Student: The target is a type II toxin-antitoxin system RelE/ParE family toxin from Pseudomonadota: MKRVFKTKTFDRWARKVVSDLLLCQAASEIEQGLFEADLGGGVCKKRVAVPGRGTSGSTRTLVAKKHRSAIFFLAGREKSQPGSDFSDKEVDATKIIASRLQAADAQKLDELLAAEILKEICNGK

The starting nanobody, numbered sequentially, is: QVQLQESGGGLVQAGGSLRLSCAASGSIGRIYLGGWYRQAPGKQREFVAISFGEDIGYAGSVKGRFTISRDNAKNTVYLQMNSLEPEDTAVYYCNVWDRNGEYWGQGTQVTVSA

This is the structural model for those sequences.
Amino acid sequence: MKRVFKTKTFDRWARKVVSDLLLCQAASEIEQGLFEADLGGGVCKKRVAVPGRGTSGSTRTLVAKKHRSAIFFLAGREKSQPGSDFSDKEVDATKIIASRLQAADAQKLDELLAAEILKEICNGK
Amino acid sequence: QVQLQESGGGLVQAGGSLRLSCAASGSIGRIYLGGWYRQAPGKQREFVAISFGEDIGYAGSVKGRFTISRDNAKNTVYLQMNSLEPEDTAVYYCNVWDRNGEYWGQGTQVTVSA
């Protein structure tokens, strides 16, 4: 199972909206090829259901999935209004960030963790 | 081709300040990561500060003394270094990412005398 990361910006949004446990389940599903759309550049759109939220009880995330040993949660939004999805500008910005993270070696990932730019989840304990 | 030009290094007494600049030119696109790394003689290159998207991070040894900033209109990354200590003596390298790749500066020497 790949290592799973959130960016600091994603984490700031996510901790009021979706648990790490649900994100880890979503990451496992992504590894099995289960996601709503492949947006290119190693980025997929993944819905994460949040129990007890009714018909608007899901979130949408943008996830970088093509790193050989890592999955990165990069953007999230709640499905709370009609027609609401990630804009083309949000997707383009996410793909640029994804391309650089997906090219990172282990030393670069450790630097980003030490700088608290990334937070690792799903590693147990 | 992308070129990074670092400036602002030099010799300074302990307790002093320096401001490093890293200007990107050529075929550079929108900068998404600006970073500073340093390498003292006989040591491995270490991270100093990173500006990545909306996020900023610092090495523990410089937190509170150094400030990274980025001006995307000028394609320039800055490092304000205050309260400098002799242990900050190193060659400082700028690192910049855009859509097309990762770029490194040639380095600028910072020397902090006691």
């Amino acid at each position: 199972m790949k290592r799973v990361f959130k960016t600091k910006t994603f984490d700031r949004w996510a901790r009021k909206v979706v648990s790490d446990l649900l994100l880890c389940q979503a990451a496992s599903e992504i590894e099995q090829g289960l996601f709503e759309a492949d947006l290119g550049g190693g980025v997929c759109k993944k819905r994460v259901a949040v129990p007890g939220r009714g018909t608007s009880g899901s979130t949408r995330t943008l996830v970088a999935k093509k790193h050989r040993s890592a999955i990165f949660f990069l953007a999230g939004r709640e499905k709370s209004q009609p027609g609401s999805d990630f804009s083309d500008k949000e997707v383009d910005a996410t793909k640029i960030i994804a391309s650089r993270l997906q090219a990172a070696d282990a030393q670069k990932l450790d630097e980003l963790l030490a700088a608290e730019i990334l937070k690792e989840i799903c590693n147990g304990k | 081709q992308v070129q990074l030009q670092e400036s602002g290094g030099g010799l300074v007494q302990a307790g002093g300040s320096l401001r490093l600049s890293c200007a990107a030119s050529g075929s550079i696109g929108r900068i998404y990561l600006g970073g500073w790394y340093r390498q003292a003689p006989g040591k491995q290159r270490e991270f100093v500060a990173i500006s990545f998207g909306e996020d900023i991070g610092y090495a523990g040894s410089v937190k509170g003394r150094f400030t990274i900033s980025r001006d995307n209109a000028k394609n320039t990354v800055y490092l304000q270094m205050n309260s400098l200590e002799p242990e900050d003596t190193a060659v400082y390298y700028c690192n910049v990412w855009d859509r097309n790749g990762e770029y490194w500066g040639q380095g600028t020497q910072v020397t902090v005398s006691a």

Tutor: All structures and binding effects here are computed predictions, not laboratory measurements.

Student: What happens with phenylalanine 52 to isoleucine, aspartate 55 to glutamine and tryptophan 97 to glutamine?

Tutor: The modelled interface deteriorates sharply, leaving no reliable pose. In CDR2, Phe52 lay against target Ile97, Leu101 and Ile117, while Asp55 hydrogen-bonded to target Thr9 and formed a salt bridge with Arg12. CDR3's Trp97 rested on target Arg100 and Lys108. With all three changed, none can be blamed individually.

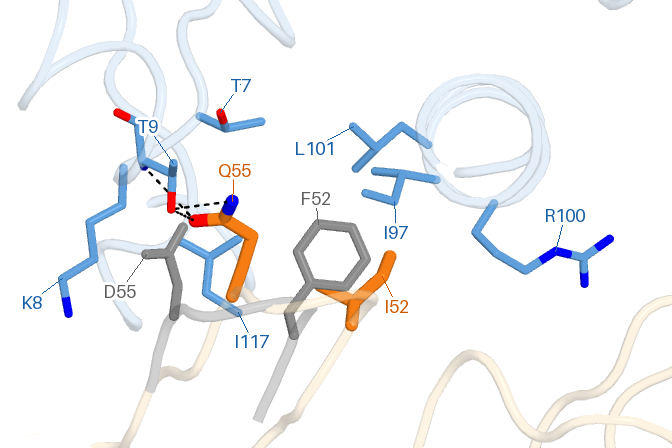
Mutations at 52 and 55 near target Thr9, Ile97, Leu101 and Ile117, with old side chains gray, new ones orange and target residues blue. Here and below, any dashes link polar atoms that lie close in one sampled model; the text follows the consensus of the predictions, so the two can differ.

Student: And phenylalanine 52 to histidine alone?

Tutor: This variant is far less likely to bind, by the model, and finds no convincing placement. Histidine keeps a ring but adds polar nitrogens, which probably suit the target's greasy Ile97, Leu101 and Ile117 poorly.

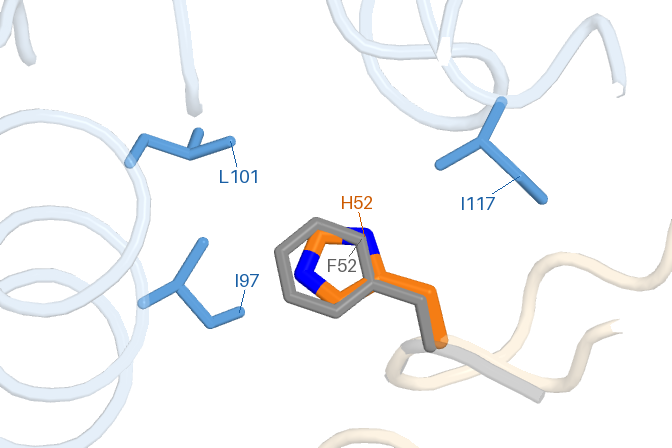
Phenylalanine 52 to histidine, beside target Ile97, Leu101 and Ile117.

Student: What about leucine 33 to methionine, asparagine 95 to isoleucine and glycine 101 to asparagine?

Tutor: Predicted affinity increases, and this becomes the working design. In CDR1, Met33 reaches target Arg100, where leucine had no stable contact. Ile95 gives up a faint touch on target Lys108, and position 101 still only grazes Arg100. Binder Arg99 trades packing on target Ile96 for a backbone hydrogen bond to Ser99, and Asp55 loses its salt bridge. Flexible methionine may fit along arginine's carbon chain, but the credit is shared.

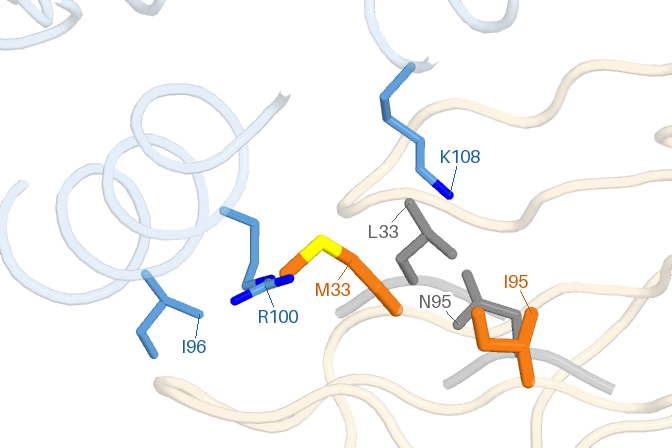
Mutations at 33 and 95, with target Ile96, Arg100 and Lys108.

Student: Isoleucine 56 to tryptophan, tyrosine 58 to phenylalanine and asparagine 100 to glutamine?

Tutor: The modelled interaction gets weaker. Position 56 keeps its backbone hydrogen bond to target Lys8, and 58 still skims Ala114 and Ala115. Gln100 brushes target Arg100 but no longer Ser99. Asp55 even regains its salt bridge with target Arg12, so the contacts don't explain the decline.

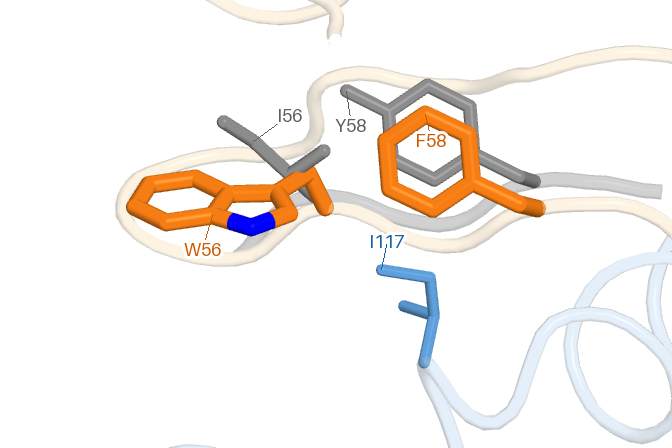
Mutations at 56 and 58, with target Ile117.

Student: Methionine 33 to leucine, glycine 34 to alanine and phenylalanine 52 to leucine?

Tutor: Predicted affinity is essentially unchanged, so the working design stays. Leu33 now meets target Ile96 and Ile97 as well as Arg100, while position 34 remains out of contact. Leu52 covers the same three residues as phenylalanine, suggesting that an aromatic ring is optional. Binder Ile50 shifts from target Ile117 to Leu112, and Asp55 picks up Ile117.

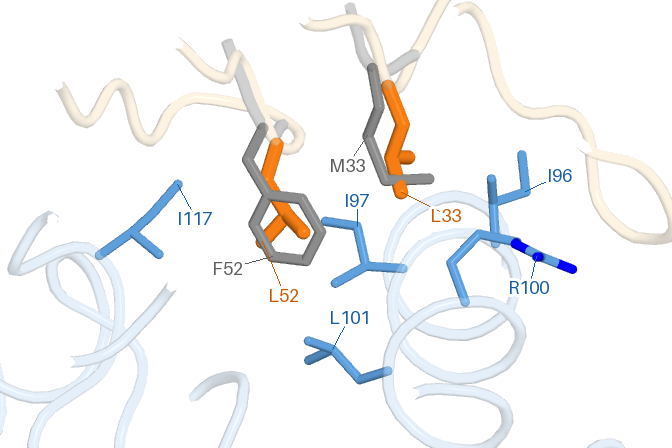
Mutations at 33 and 52, with target Ile96, Ile97, Arg100, Leu101 and Ile117.

Student: Phenylalanine 52 to tyrosine, aspartate 98 to threonine and glutamate 102 to alanine?

Tutor: Predicted affinity decreases steeply, with no dependable pose. Tyrosine would bring a hydroxyl into the hydrophobic patch. The other mutations remove negative charges that lightly touched target Arg100 and, for Glu102, Lys108. Either effect could hurt.

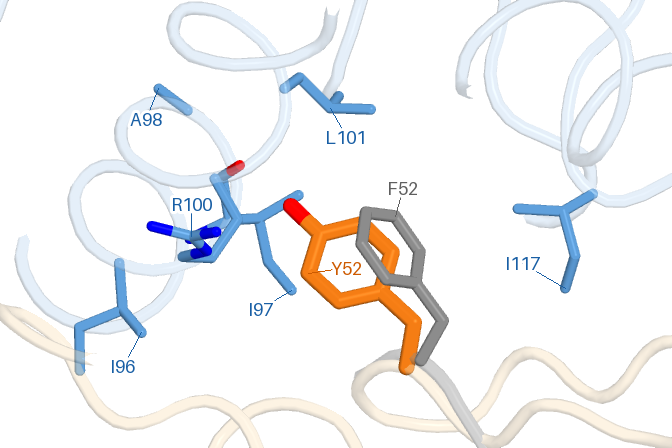
Phenylalanine 52 to tyrosine, overlaid on the earlier pose near target Ile97, Leu101 and Ile117.

Student: Phenylalanine 52 to glutamate, tryptophan 97 to alanine and arginine 99 to glutamine?

Tutor: The modelled interface deteriorates severely, and the nanobody has no settled position. Burying a charge against the hydrophobic patch is probably costly, and alanine lacks the broad ring that lay on target Arg100. Arg99 bonded to target Ser99 through backbone, so its mutation is harder to judge.

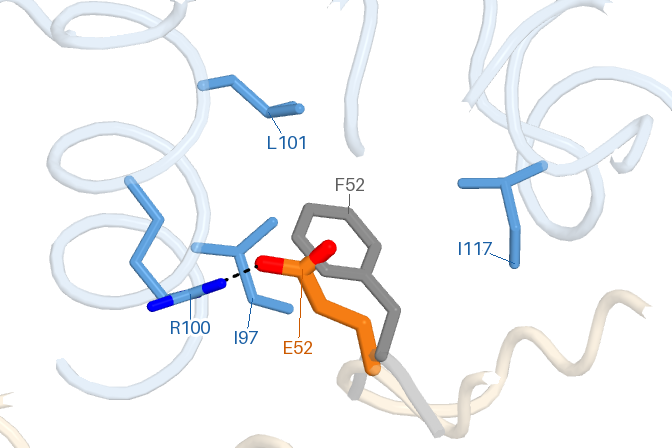
Phenylalanine 52 to glutamate, with target Ile97, Arg100, Leu101 and Ile117.

Student: Methionine 33 to leucine, glycine 34 to alanine and isoleucine 95 to asparagine?

Tutor: By the model, this one is less likely to bind. Position 33 loses target Arg100, and binder Arg99 loses its bond to Ser99. Neither 34 nor 95 holds a lasting contact, before or after. The same mutations at 33 and 34 were tolerated alongside Ile95 and Leu52, so Ile95 may help indirectly, perhaps by supporting CDR3.

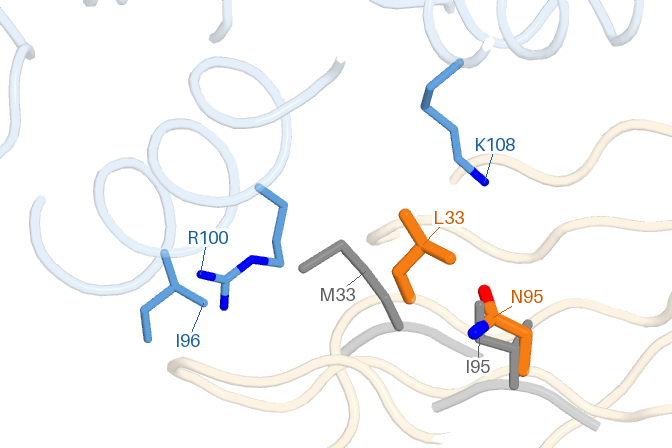
Mutations at 33 and 95, near target Ile96, Arg100 and Lys108.

Student: Just asparagine 100 to glycine?

Tutor: The modelled interaction gets much weaker, with no trustworthy pose. Asn100 only brushed target Ser99 and Arg100, so lost contact hardly accounts for it. Glycine's extra backbone freedom may unsettle CDR3.

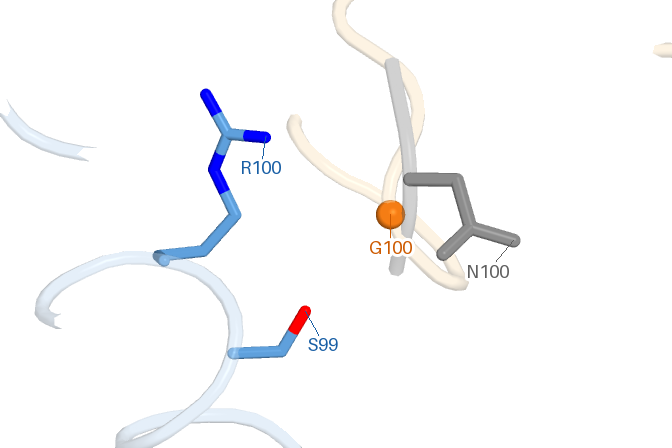
Asparagine 100 to glycine, beside target Ser99 and Arg100.

Student: Isoleucine 50 to arginine, glutamate 54 to aspartate and isoleucine 56 to valine?

Tutor: Predicted affinity decreases drastically, and no clear pose emerges. Ile50 sat against target Ile117, an awkward place for a long, charged side chain. That makes arginine the likeliest culprit, since the other mutations are conservative: Glu54 only grazed target Thr9, and Ile56 bonded to Lys8 through backbone.

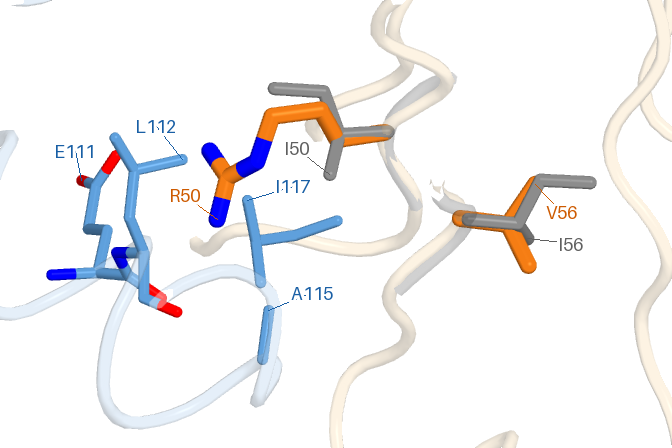
Mutations at 50 and 56, overlaid on the earlier pose with target Glu111, Leu112, Ala115 and Ile117.

Student: Phenylalanine 52 to leucine, isoleucine 56 to threonine and glutamate 102 to aspartate?

Tutor: The modelled interface improves, making this the working design. Asp102 forms a salt bridge with target Arg100, which the longer glutamate merely brushed. Leu52 retains the hydrophobic patch and Thr56 the backbone bond to target Lys8. Again Ile50 moves to target Leu112 and Asp55 gains Ile117. The salt bridge is a plausible cause, though it isn't isolated.

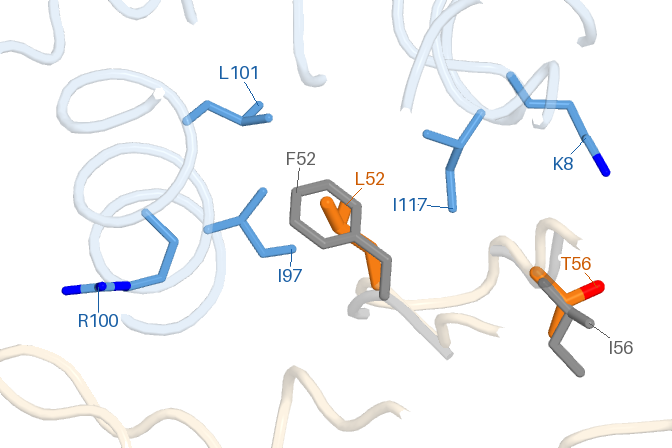
Mutations at 52 and 56, with target Lys8, Ile97, Leu101 and Ile117.

Student: Leucine 52 to methionine?

Tutor: The modelled interaction gets stronger, and the mutation joins the working design. Met52 keeps target Ile97, Leu101 and Ile117 and adds Thr7. Its longer, unbranched side chain probably fills the site more completely while remaining nonpolar.

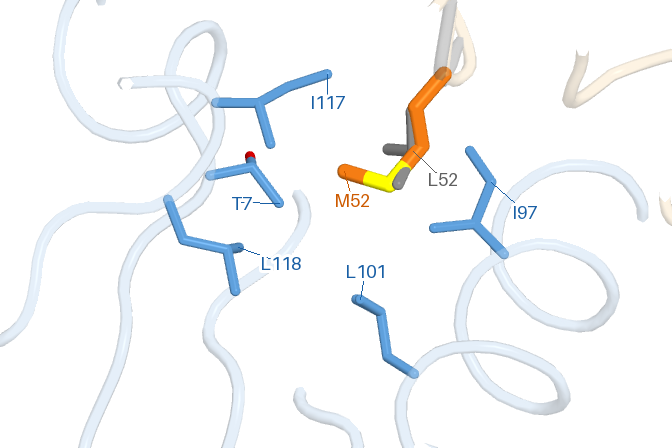
Leucine 52 to methionine, among target Thr7, Ile97, Leu101 and Ile117.

Student: Isoleucine 50 to leucine, methionine 52 to leucine and arginine 99 to glutamate?

Tutor: The model finds this much less likely to bind. Position 50 swaps target Leu112 for Ile117, and 52 loses both Thr7 and Leu101. Glu99 only skims target Ser99 and Arg100, where arginine made backbone hydrogen bonds. Both CDR2 and CDR3 thus give up contacts.

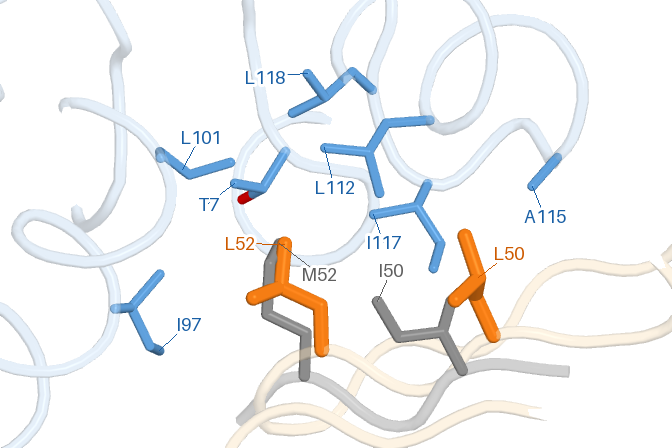
Leucines at 50 and 52, near target Thr7, Leu101, Leu112 and Ile117.

Student: Glycine 29 to asparagine, isoleucine 50 to leucine and methionine 52 to leucine?

Tutor: Predicted affinity again decreases greatly, even with Arg99 intact. Position 29 has no lasting contact either way. Leu50 touches target Leu112 and Ile117, but Leu52 again misses Thr7 and Leu101. Leu52 did reach Leu101 when paired with Ile50, so the different branching at 50 may disturb its fit.

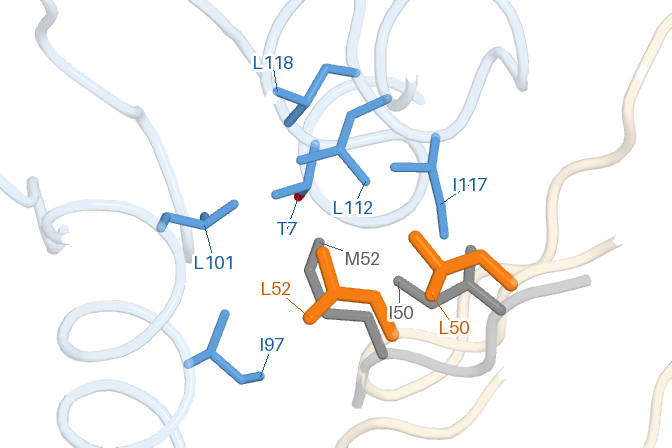
Leucines at 50 and 52, with target Ile97, Leu101, Leu112 and Ile117.

Student: Asparagine 100 to glutamate?

Tutor: The modelled interface holds about level, and the working design keeps asparagine. Its backbone hydrogen bond to target Arg100 gives way to a light touch, with no salt bridge despite the opposite charges. Set beside glycine's result, this suggests that loop shape matters more here than a particular contact.

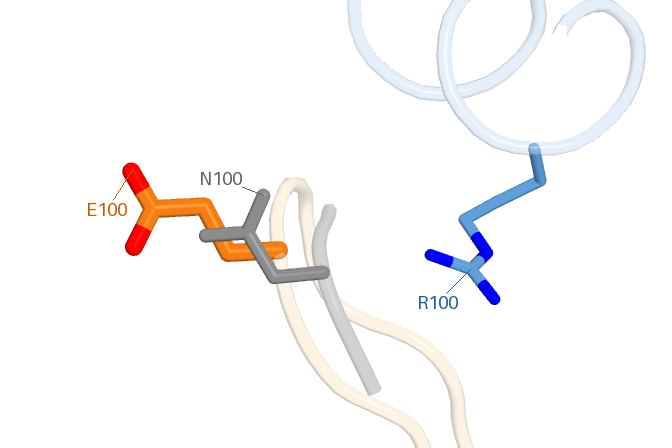
Asparagine 100 to glutamate, beside target Arg100.

Student: Isoleucine 50 to leucine, aspartate 55 to glutamate and aspartate 102 to asparagine?

Tutor: The modelled interaction gets far weaker, leaving no credible pose. Ile50 rested on target Leu112. Asp55 hydrogen-bonded to Thr9's side chain and backbone, a geometry that an extra carbon could spoil. Asn102 lacks the charge for the salt bridge to target Arg100. Any of these could contribute.

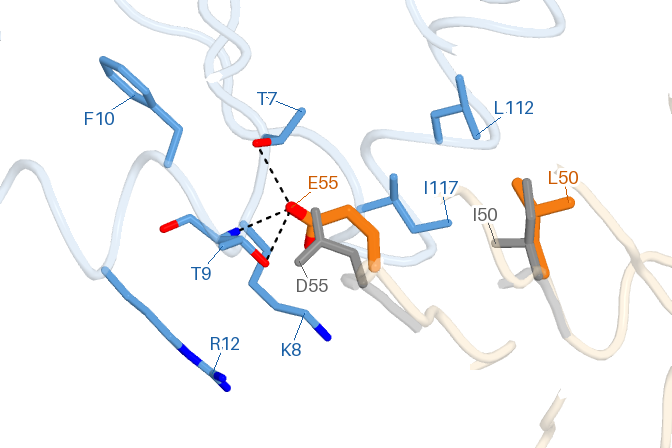
Mutations at 50 and 55, with target Lys8, Thr9, Leu112 and Ile117.

Student: Which design comes out best overall?

Tutor: The working design with Met33, Met52, Thr56, Ile95, Asn101 and Asp102. The model finds it far more likely to bind than the start, with moderate confidence in its interface: QVQLQESGGGLVQAGGSLRLSCAASGSIGRIYMGGWYRQAPGKQREFVAISMGEDTGYAGSVKGRFTISRDNAKNTVYLQMNSLEPEDTAVYYCIVWDRNNDYWGQGTQVTVSA

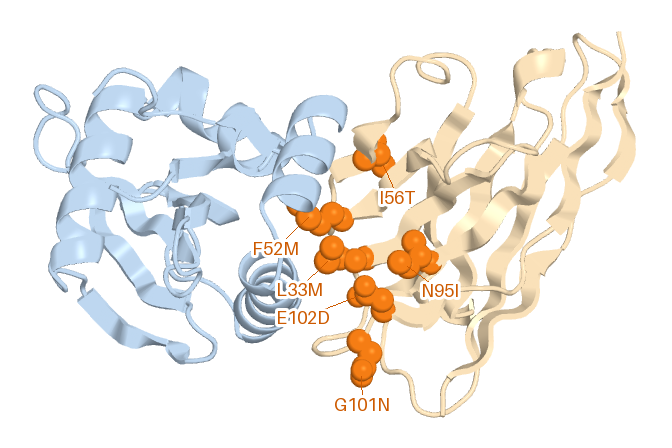
The final complex, with the target pale blue, the binder pale orange and mutated side chains as orange spheres.

Student: So what does this target want from a binder?

Tutor: The predictions favor a flexible, nonpolar side chain at 52, methionine best among those tried, against target Thr7, Ile97, Leu101 and Ile117. Beside it, they favor Ile50 on target Leu112 and the short Asp55 bonding to Thr9. Position 56 meets target Lys8 through backbone and accepts threonine.

Target Arg100 is the other hub, with packing from Met33 and Trp97, backbone bonds from Arg99 and Asn100, and a salt bridge from Asp102. Around these, binder Tyr32 covers target Ala93 and Ile96. In the framework, Tyr37 hydrogen-bonds to target Lys108 and Glu111, Phe47 lies on Glu111 and Ala115, and Lys63 pairs with Glu116.

The clearest things to avoid are histidine at 52 and glycine at 100. Other polar residues at 52, isoleucine there, and replacements for Ile50, Asp55 or Trp97 also fare badly in the predictions, though only in combination with other mutations.